# Fitting a nanobody to L antigen family member 3

A phenylalanine in the C-terminal tail of L antigen family member 3 marks one edge of this binding site. The rest includes a helix bearing both greasy and acidic side chains, a neighboring strand and nearby loops.

Target: MATSHGSTNMQREPSVNHATGKLEFSLDVPFPSGREAAIALRSLSPDKEPRKGGITKEMTVTGNTLSVRWTAEEARILRVSVNSFMDHLSLVLETMEMFSSPFSQ

Starting nanobody: AVQLQASGGGFVQPGGSLRLSCAASGFFLKLYSMGWFRQAPGKEREFVSYISLSGSRTYYEDSVKGRFTISRDNSKNTVYLQMNSLRAEDTATYYCAAILPYKSGRSEEQYLYWGQGTQVTVSS

This is the structural model for those sequences.
Amino acid sequence: MATSHGSTNMQREPSVNHATGKLEFSLDVPFPSGREAAIALRSLSPDKEPRKGGITKEMTVTGNTLSVRWTAEEARILRVSVNSFMDHLSLVLETMEMFSSPFSQ
Amino acid sequence: AVQLQASGGGFVQPGGSLRLSCAASGFFLKLYSMGWFRQAPGKEREFVSYISLSGSRTYYEDSVKGRFTISRDNSKNTVYLQMNSLRAEDTATYYCAAILPYKSGRSEEQYLYWGQGTQVTVSS
Repeated sequence: MATSHGSTNMQREPSVNHATGKLEFSLDVPFPSGREAAIALRSLSPDKEPRKGGITKEMTVTGNTLSVRWTAEEARILRVSVNSFMDHLSLVLETMEMFSSPFSQ
Repeated sequence: AVQLQASGGGFVQPGGSLRLSCAASGFFLKLYSMGWFRQAPGKEREFVSYISLSGSRTYYEDSVKGRFTISRDNSKNTVYLQMNSLRAEDTATYYCAAILPYKSGRSEEQYLYWGQGTQVTVSS
């Protein structure tokens, strides 16, 4: 049985998939539109999976939302991959904020 | 659970200073822009200040500009509001809130997560 929990820009503790015994972690990131979500997907995709240690990272766009799912055998490797992704995601989001009009003068 | 905890309020004389803190738990603050709002008794909640994801862009409501400074420390998952030259009209419950950076930070309805608030009372 696979368990996963995704939420809008929320962070949760990794969970154990009882069917596989692997750690799982997921993140859902909403964007202004599907176009921006797809751009983010392409920008973040060049990040290679870490060296083999049972880790996978899969990203998909559905509607306006980028969904990311990790599985990993070790919590340490999962944490490193998630943190690296979060650093890159924050740069993408800041760039998109710079091109939006959050306040008018 | 996702939580924002505002603290640092209190009683202060006019002209005094307070520093509010807003600590996040259960999520990564560095993925959000942040705002402060306040609500005085019998009044609607109003925008006070906003800070972008990196801290490079800040905005202030006109009545607090030059007196209040918003800042953030992403390594501590915390946002601050330094309030100087406090006035009686600054008396309110202050709320911190998190918003996605591409949303309008002035519009309180755009904010996803809200703190419980901390009371600031400016009185002689």

Every structure and outcome here is computed, with no laboratory measurement behind it. Numbering runs sequentially along each chain, not by an antibody scheme.

Initially, the binder's CDR1 loop lies against the target helix around M86, CDR2 hydrogen-bonds to target E94 and E97, and CDR3 covers target P30 to P32 and L93. Binder F47, Y50, Y59 and R106 surround the tail phenylalanine, F103. Each variant is made from, and compared with, the incumbent: the best design so far. All substitutions are in the binder.

## Y102→V

Does Y102→V reduce predicted affinity? No, it stays about the same. In CDR3, tyrosine rests on target F31, P32 and L93, while valine keeps P32 and reaches M96. The aromatic ring appears dispensable, but the starting design remains the incumbent.

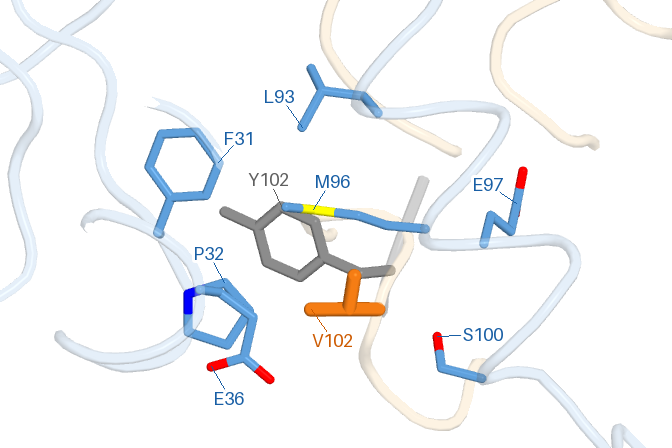
Y102→V near target F31, P32, L93 and M96, with the old side chain gray, the new one orange and target residues blue. Each close-up shows one of several predicted models, with close polar atoms joined by dashes; the text counts only contacts that most of the models share.

## F27→L and K30→R

Are F27→L and K30→R a predicted gain, loss or wash? A gain, and both carry forward. In CDR1, leucine grazes target Q11 as phenylalanine does, and arginine repeats lysine's packing against target M86 and salt bridge to D87. These unchanged contacts do not explain the improvement.

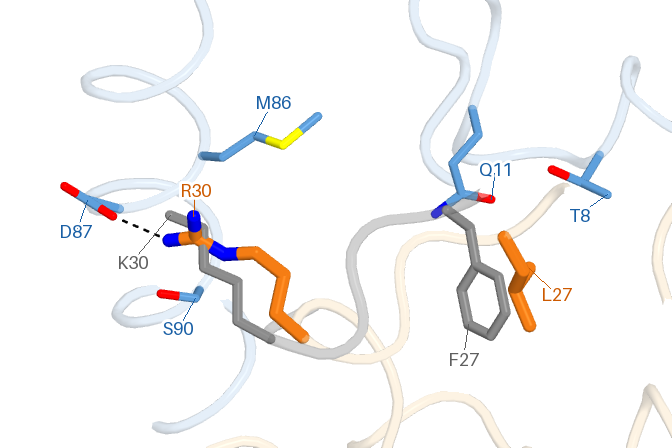
F27→L and K30→R beside target Q11, M86 and D87.

## S33→K

Is S33→K expected to raise affinity? No, it is essentially unchanged. This CDR1 position trades a hydrogen bond to target E97 for packing and a salt bridge. However, binder Y50 loses its bond to E97, and both Y50 and Y59 leave target F103, which may cancel the benefit of pairing charges.

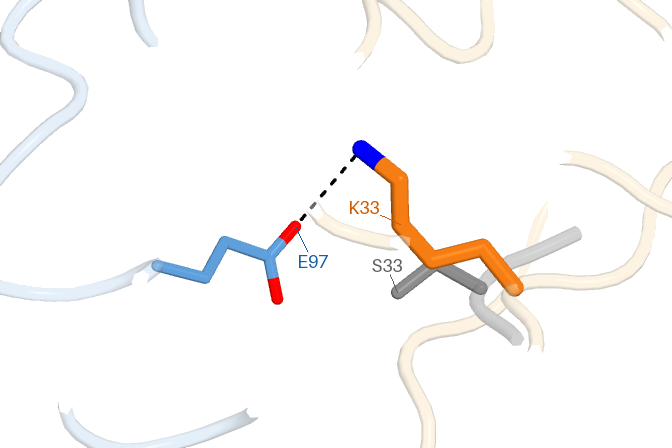
S33→K beside target E97.

## Y50→F

Up, down or flat: where does Y50→F send predicted binding? Flat. Removing this CDR2 hydroxyl removes a hydrogen bond to target E97, while the ring stays against target F103. The bond apparently adds little.

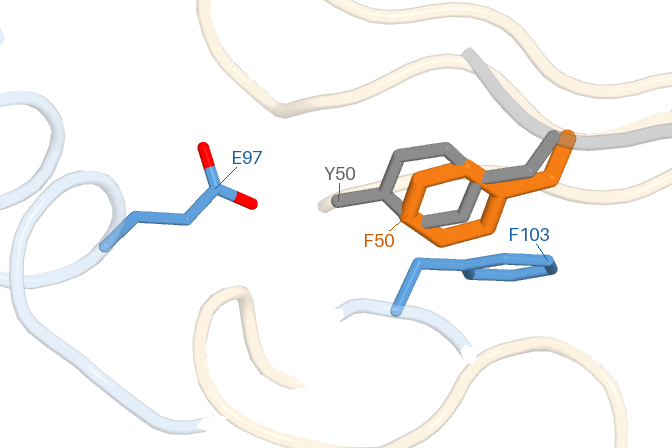
Y50→F with target E97 and F103.

## L27→Q

Does L27→Q weaken modelled binding? Yes, it does. Leucine's faint contact with target Q11 gives way to equally faint ones with R12, N83 and M86. Neighboring binder F28 also stops packing against Q11, suggesting that glutamine unsettles this part of CDR1.

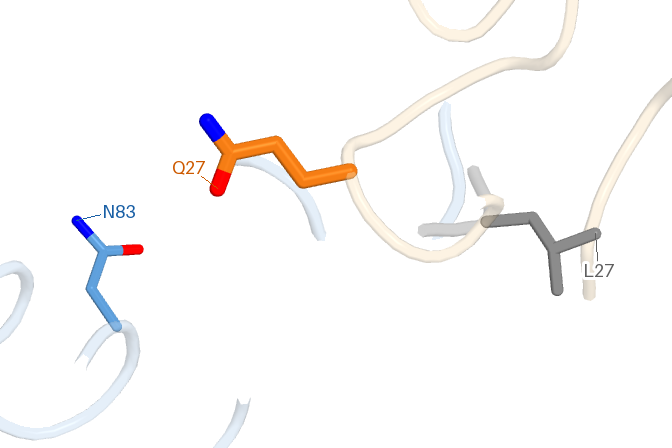
L27→Q near target N83, with the old binder laid onto the new pose.

## G26→S and R30→N

Gain, loss or wash for G26→S with R30→N? A predicted loss. Serine gives up glycine's light touch on target Q11, and binder F28 loses its packing there. Asparagine only grazes target S90, abandoning arginine's hold on M86 and D87. Lost reach and charge are plausible causes, though neither substitution is isolated.

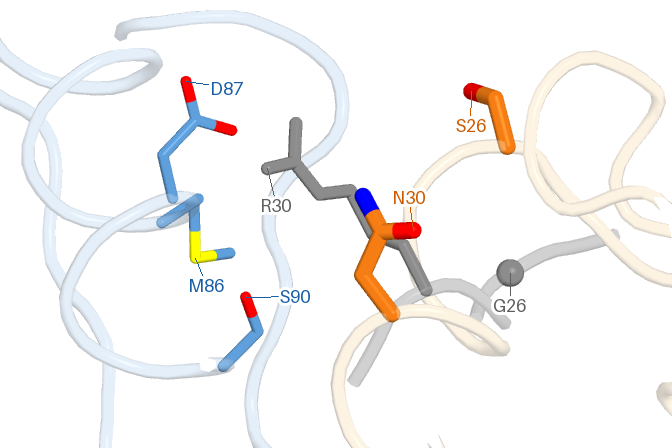
G26→S and R30→N with target M86, D87 and S90.

## G105→Y and R106→W

Do G105→Y and R106→W improve predicted affinity? No, it falls sharply. In the incumbent's CDR3, G105 skims target F103 and R106 lies against it. The variant cannot be placed reliably, so its contacts are unknown. The bulky rings may not fit beside the target's tail.

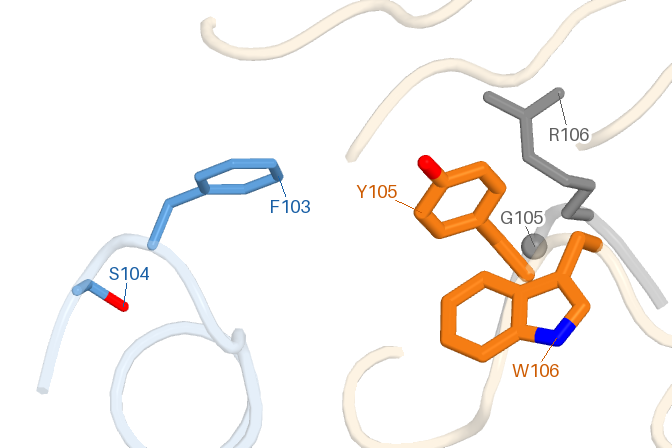
G105→Y and R106→W near target F103 and S104.

## L27→V and F28→I

Is computed binding up, down or flat with L27→V and F28→I? Flat. Binder position 27 stays peripheral, brushing target R12 instead of Q11. Isoleucine loses phenylalanine's packing and backbone hydrogen bond to Q11 but keeps target M86, so a smaller hydrophobic group seems sufficient here.

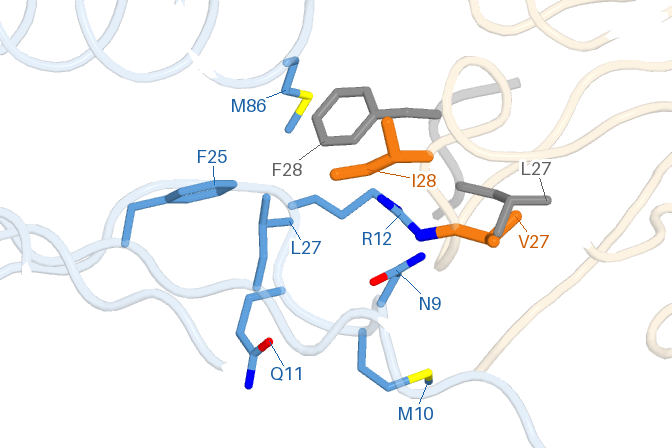
L27→V and F28→I near target Q11, R12 and M86.

## Y50→F and Y59→H

Do Y50→F and Y59→H reduce expected affinity? No, they leave it much as it is. The hydrogen bond from position 50 to target E97 disappears again, but both new CDR2 rings still meet target F103. Ring packing probably matters more than which ring supplies it.

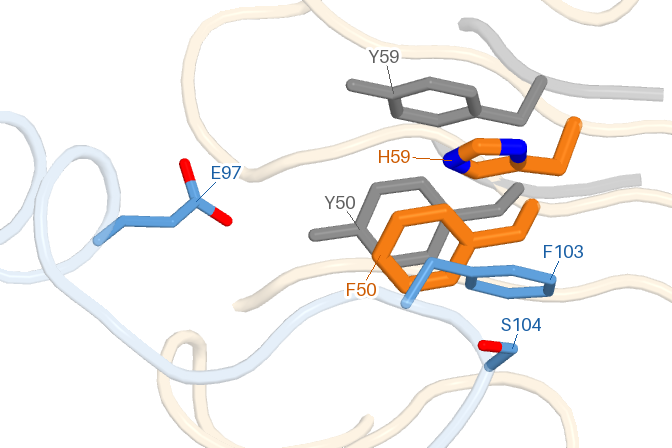
Y50→F and Y59→H with target E97 and F103.

## Y32→W and Y102→L

A quick check on Y32→W with Y102→L: gain, loss or wash? A predicted wash. In CDR1, tryptophan leans on target M10, whereas tyrosine only grazes Q11. At 102, leucine keeps target P32 and adds E36, M96 and E97, but loses packing on F31 and hydrogen bonds to P30, F31 and S101. These exchanges may balance, and neither substitution is kept.

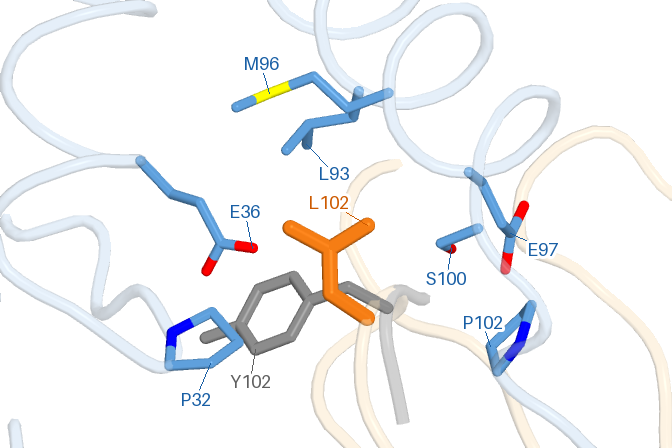
Y102→L among target P32, E36, M96 and E97.

## R30→G and Y113→W

Is R30→G with Y113→W a gain in modelled affinity? No, affinity drops. Glycine makes a backbone hydrogen bond to target S90 but has no side chain for M86 or D87. In CDR3, either ring at 113 merely skims the target's N-terminal stretch. As with R30→N, suspicion falls on the missing arginine, without proof.

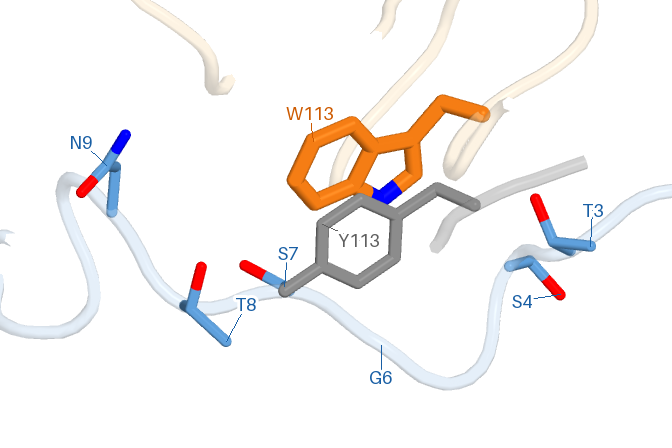
Y113→W near target T3, G6, T8 and N9.

## G105→H

Does G105→H move predicted binding up, down or nowhere? Down. Glycine lightly touches target F103, while histidine finds no lasting partner. Binder Y50 also leaves F103, and binder Y102 loses its hydrogen bond to the target P30 backbone. Both variants replacing G105 fare worse, hinting that the loop needs glycine's small size or flexibility.

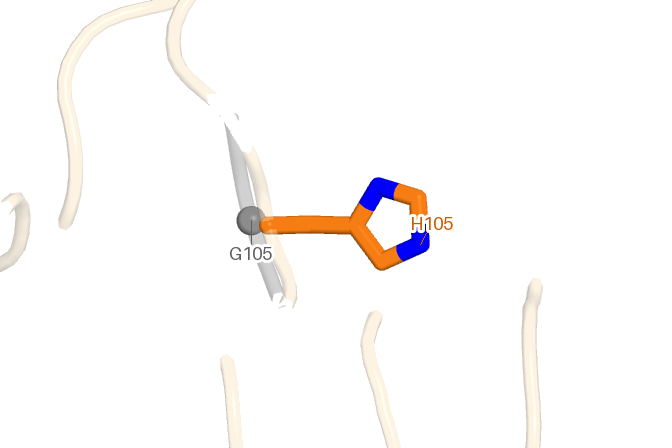
G105→H with the old binder laid onto the new pose and no target residue close enough to draw.

## Y102→L and S104→R

Do Y102→L and S104→R lower predicted affinity? No, they raise it, giving a new incumbent. Serine has no stable partner, whereas arginine hydrogen-bonds to target S100 and the S101 backbone and lies against F103. Leucine exchanges tyrosine's hydrogen bonds for packing across target F31, E36, L93, M96 and E97.

The pose shifts, breaking hydrogen bonds from binder S33 and Y50 to target E97 and from binder S54 to target E94. Since Y102→L brings no gain alongside Y32→W, arginine's reach to the tail is an attractive explanation, but the pair may act together.

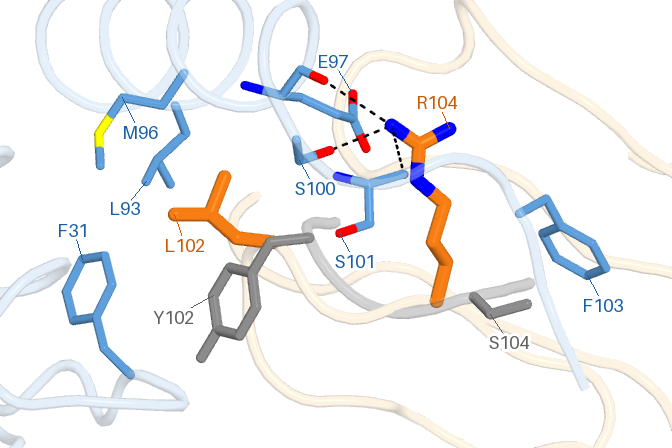
Y102→L and S104→R with target F31, M96, S100, S101 and F103.

## R57→H

Is R57→H a computed gain, loss or wash? A wash. In CDR2, arginine hydrogen-bonds to the backbone of target E97, which the shorter histidine scarcely reaches. Binder R104 also loses its bond to target S100, so neither bond looks essential.

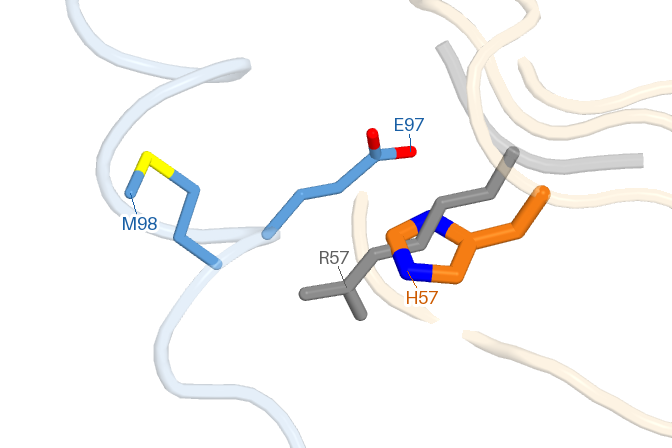
R57→H beside target E97 and M98.

## L31→V and S107→N

Should L31→V with S107→N increase affinity? No, the prediction hardly moves. Valine preserves leucine's CDR1 contacts with target M86, L89 and L93, a greasy patch suited to either side chain. In CDR3, position 107 loses only a glancing contact with target Q105.

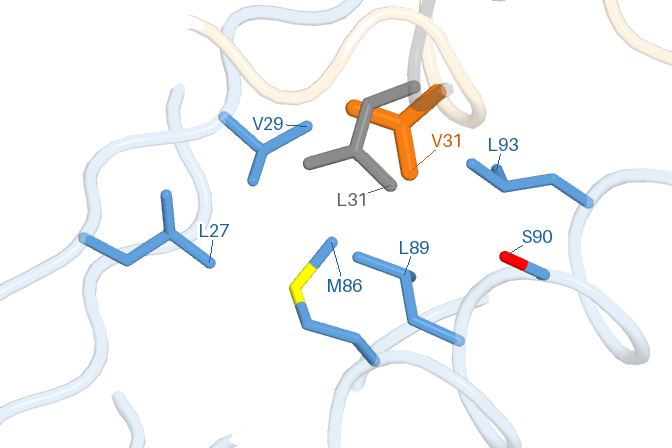
L31→V facing target M86, L89 and L93.

## S52→N

Up, down or flat for predicted binding with S52→N? Up, and it joins the incumbent. Serine in CDR2 hardly reaches target E97, while asparagine packs against it and donates a hydrogen bond. The longer polar side chain plausibly accounts for the gain, despite binder R104 losing its bond to target S100.

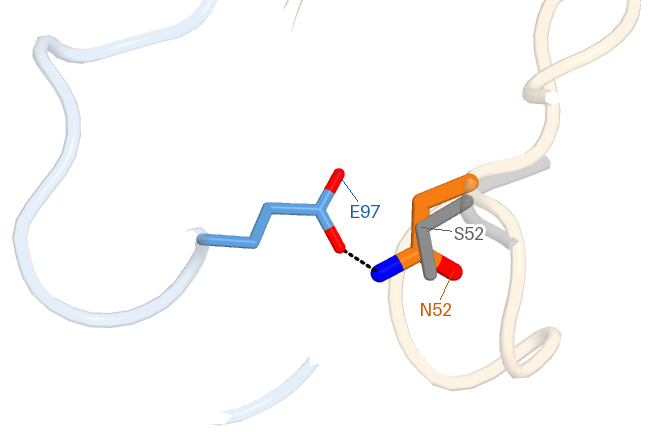
S52→N beside target E97.

## L31→I and L102→V

Do L31→I and L102→V reduce modelled affinity? No, they raise it, and both are kept. Isoleucine retains target M86 and L89 and adds V29 and L93. Valine keeps target F31 and M96, releases E36, L93 and E97, and makes a backbone hydrogen bond to S100.

Elsewhere, binder Y50 replaces N52 in bonding to target E97, while binder S56 bonds to target E94. The β-branched side chains may seat the loops better, though their separate contributions are unknown.

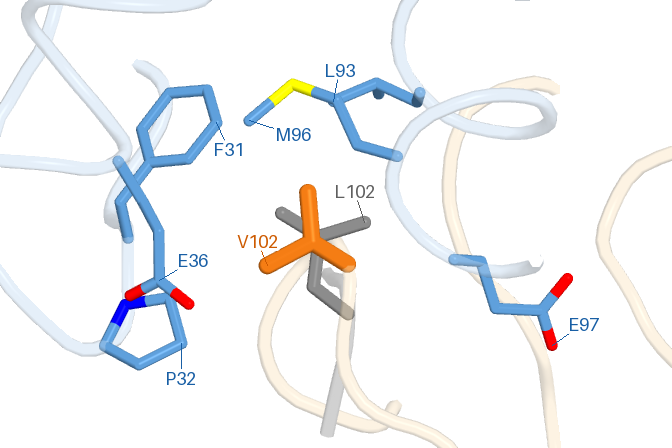
L102→V near target F31, L93, M96 and E97.

## R30→V and I31→W

Gain, loss or wash with R30→V and I31→W? A large predicted loss. The incumbent's R30 pairs with target D87, and its I31 nestles against target V29, M86, L89 and L93. No trustworthy arrangement emerges for the variant. Removing the charge, crowding the patch or both could be responsible.

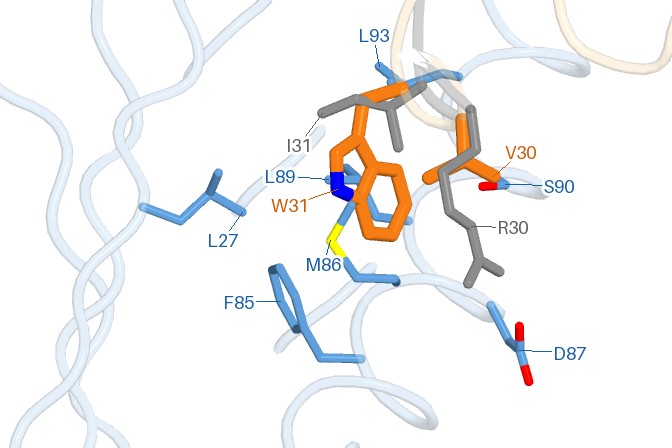
R30→V and I31→W laid onto the earlier design's pose, near target M86, D87, L89 and L93.

## Y59→V and R104→L

Do Y59→V and R104→L strengthen predicted binding? No, they weaken it greatly. Valine loses tyrosine's contact with target F103 and only brushes Q105. Leucine touches target E97 and S101 but cannot reproduce arginine's hydrogen bonds to the M98 and S101 backbones. Binder F47 also leaves target F103, and binder P101 leaves target V29 and P30. A loosened grip on the tail, from either substitution, may disturb the wider interface.

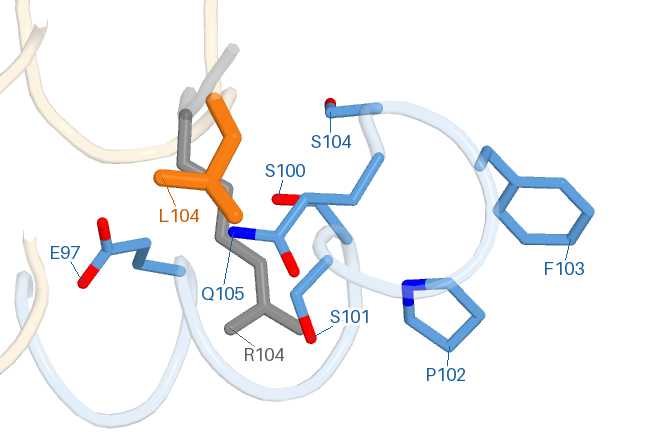
R104→L near target E97, S101 and F103.

## What this target wants

The best design is the one formed by L31→I and L102→V, and it is predicted to bind far better than the start. Altogether it carries F27→L, K30→R, L31→I, S52→N, Y102→V and S104→R.

Final nanobody: AVQLQASGGGFVQPGGSLRLSCAASGLFLRIYSMGWFRQAPGKEREFVSYINLSGSRTYYEDSVKGRFTISRDNSKNTVYLQMNSLRAEDTATYYCAAILPVKRGRSEEQYLYWGQGTQVTVSS

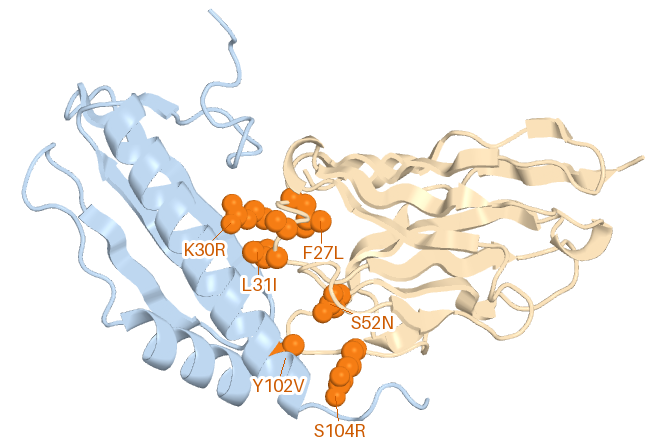
The final complex, with the target pale blue, the binder pale orange and side chains that differ from the start as orange spheres.

Along the helix and strand, the predictions favor hydrophobic side chains of moderate size. Binder I31 covers the patch around target M86 and L89, with F28 alongside, while binder P101 and V102 cover target V29 to F31, L93 and M96.

The helix's acids favor positive or hydrogen-bonding partners: arginine at binder position 30 for target D87, and small polar groups at 52, 54 and 56, all bonded to target E94 in the final model.

At the tail, the predictions favor rings at binder positions 47, 50 and 59 around target F103, supported by binder R106, with glycine at 105 and an arginine at 104 that reaches the target backbone.

They disfavor short uncharged residues at 30, glutamine at 27 and bulk at 105. The steepest predicted losses come from paired substitutions, so avoid those combinations: large rings at 105 and 106, valine at 30 with tryptophan at 31, and aliphatic replacements at both 59 and 104.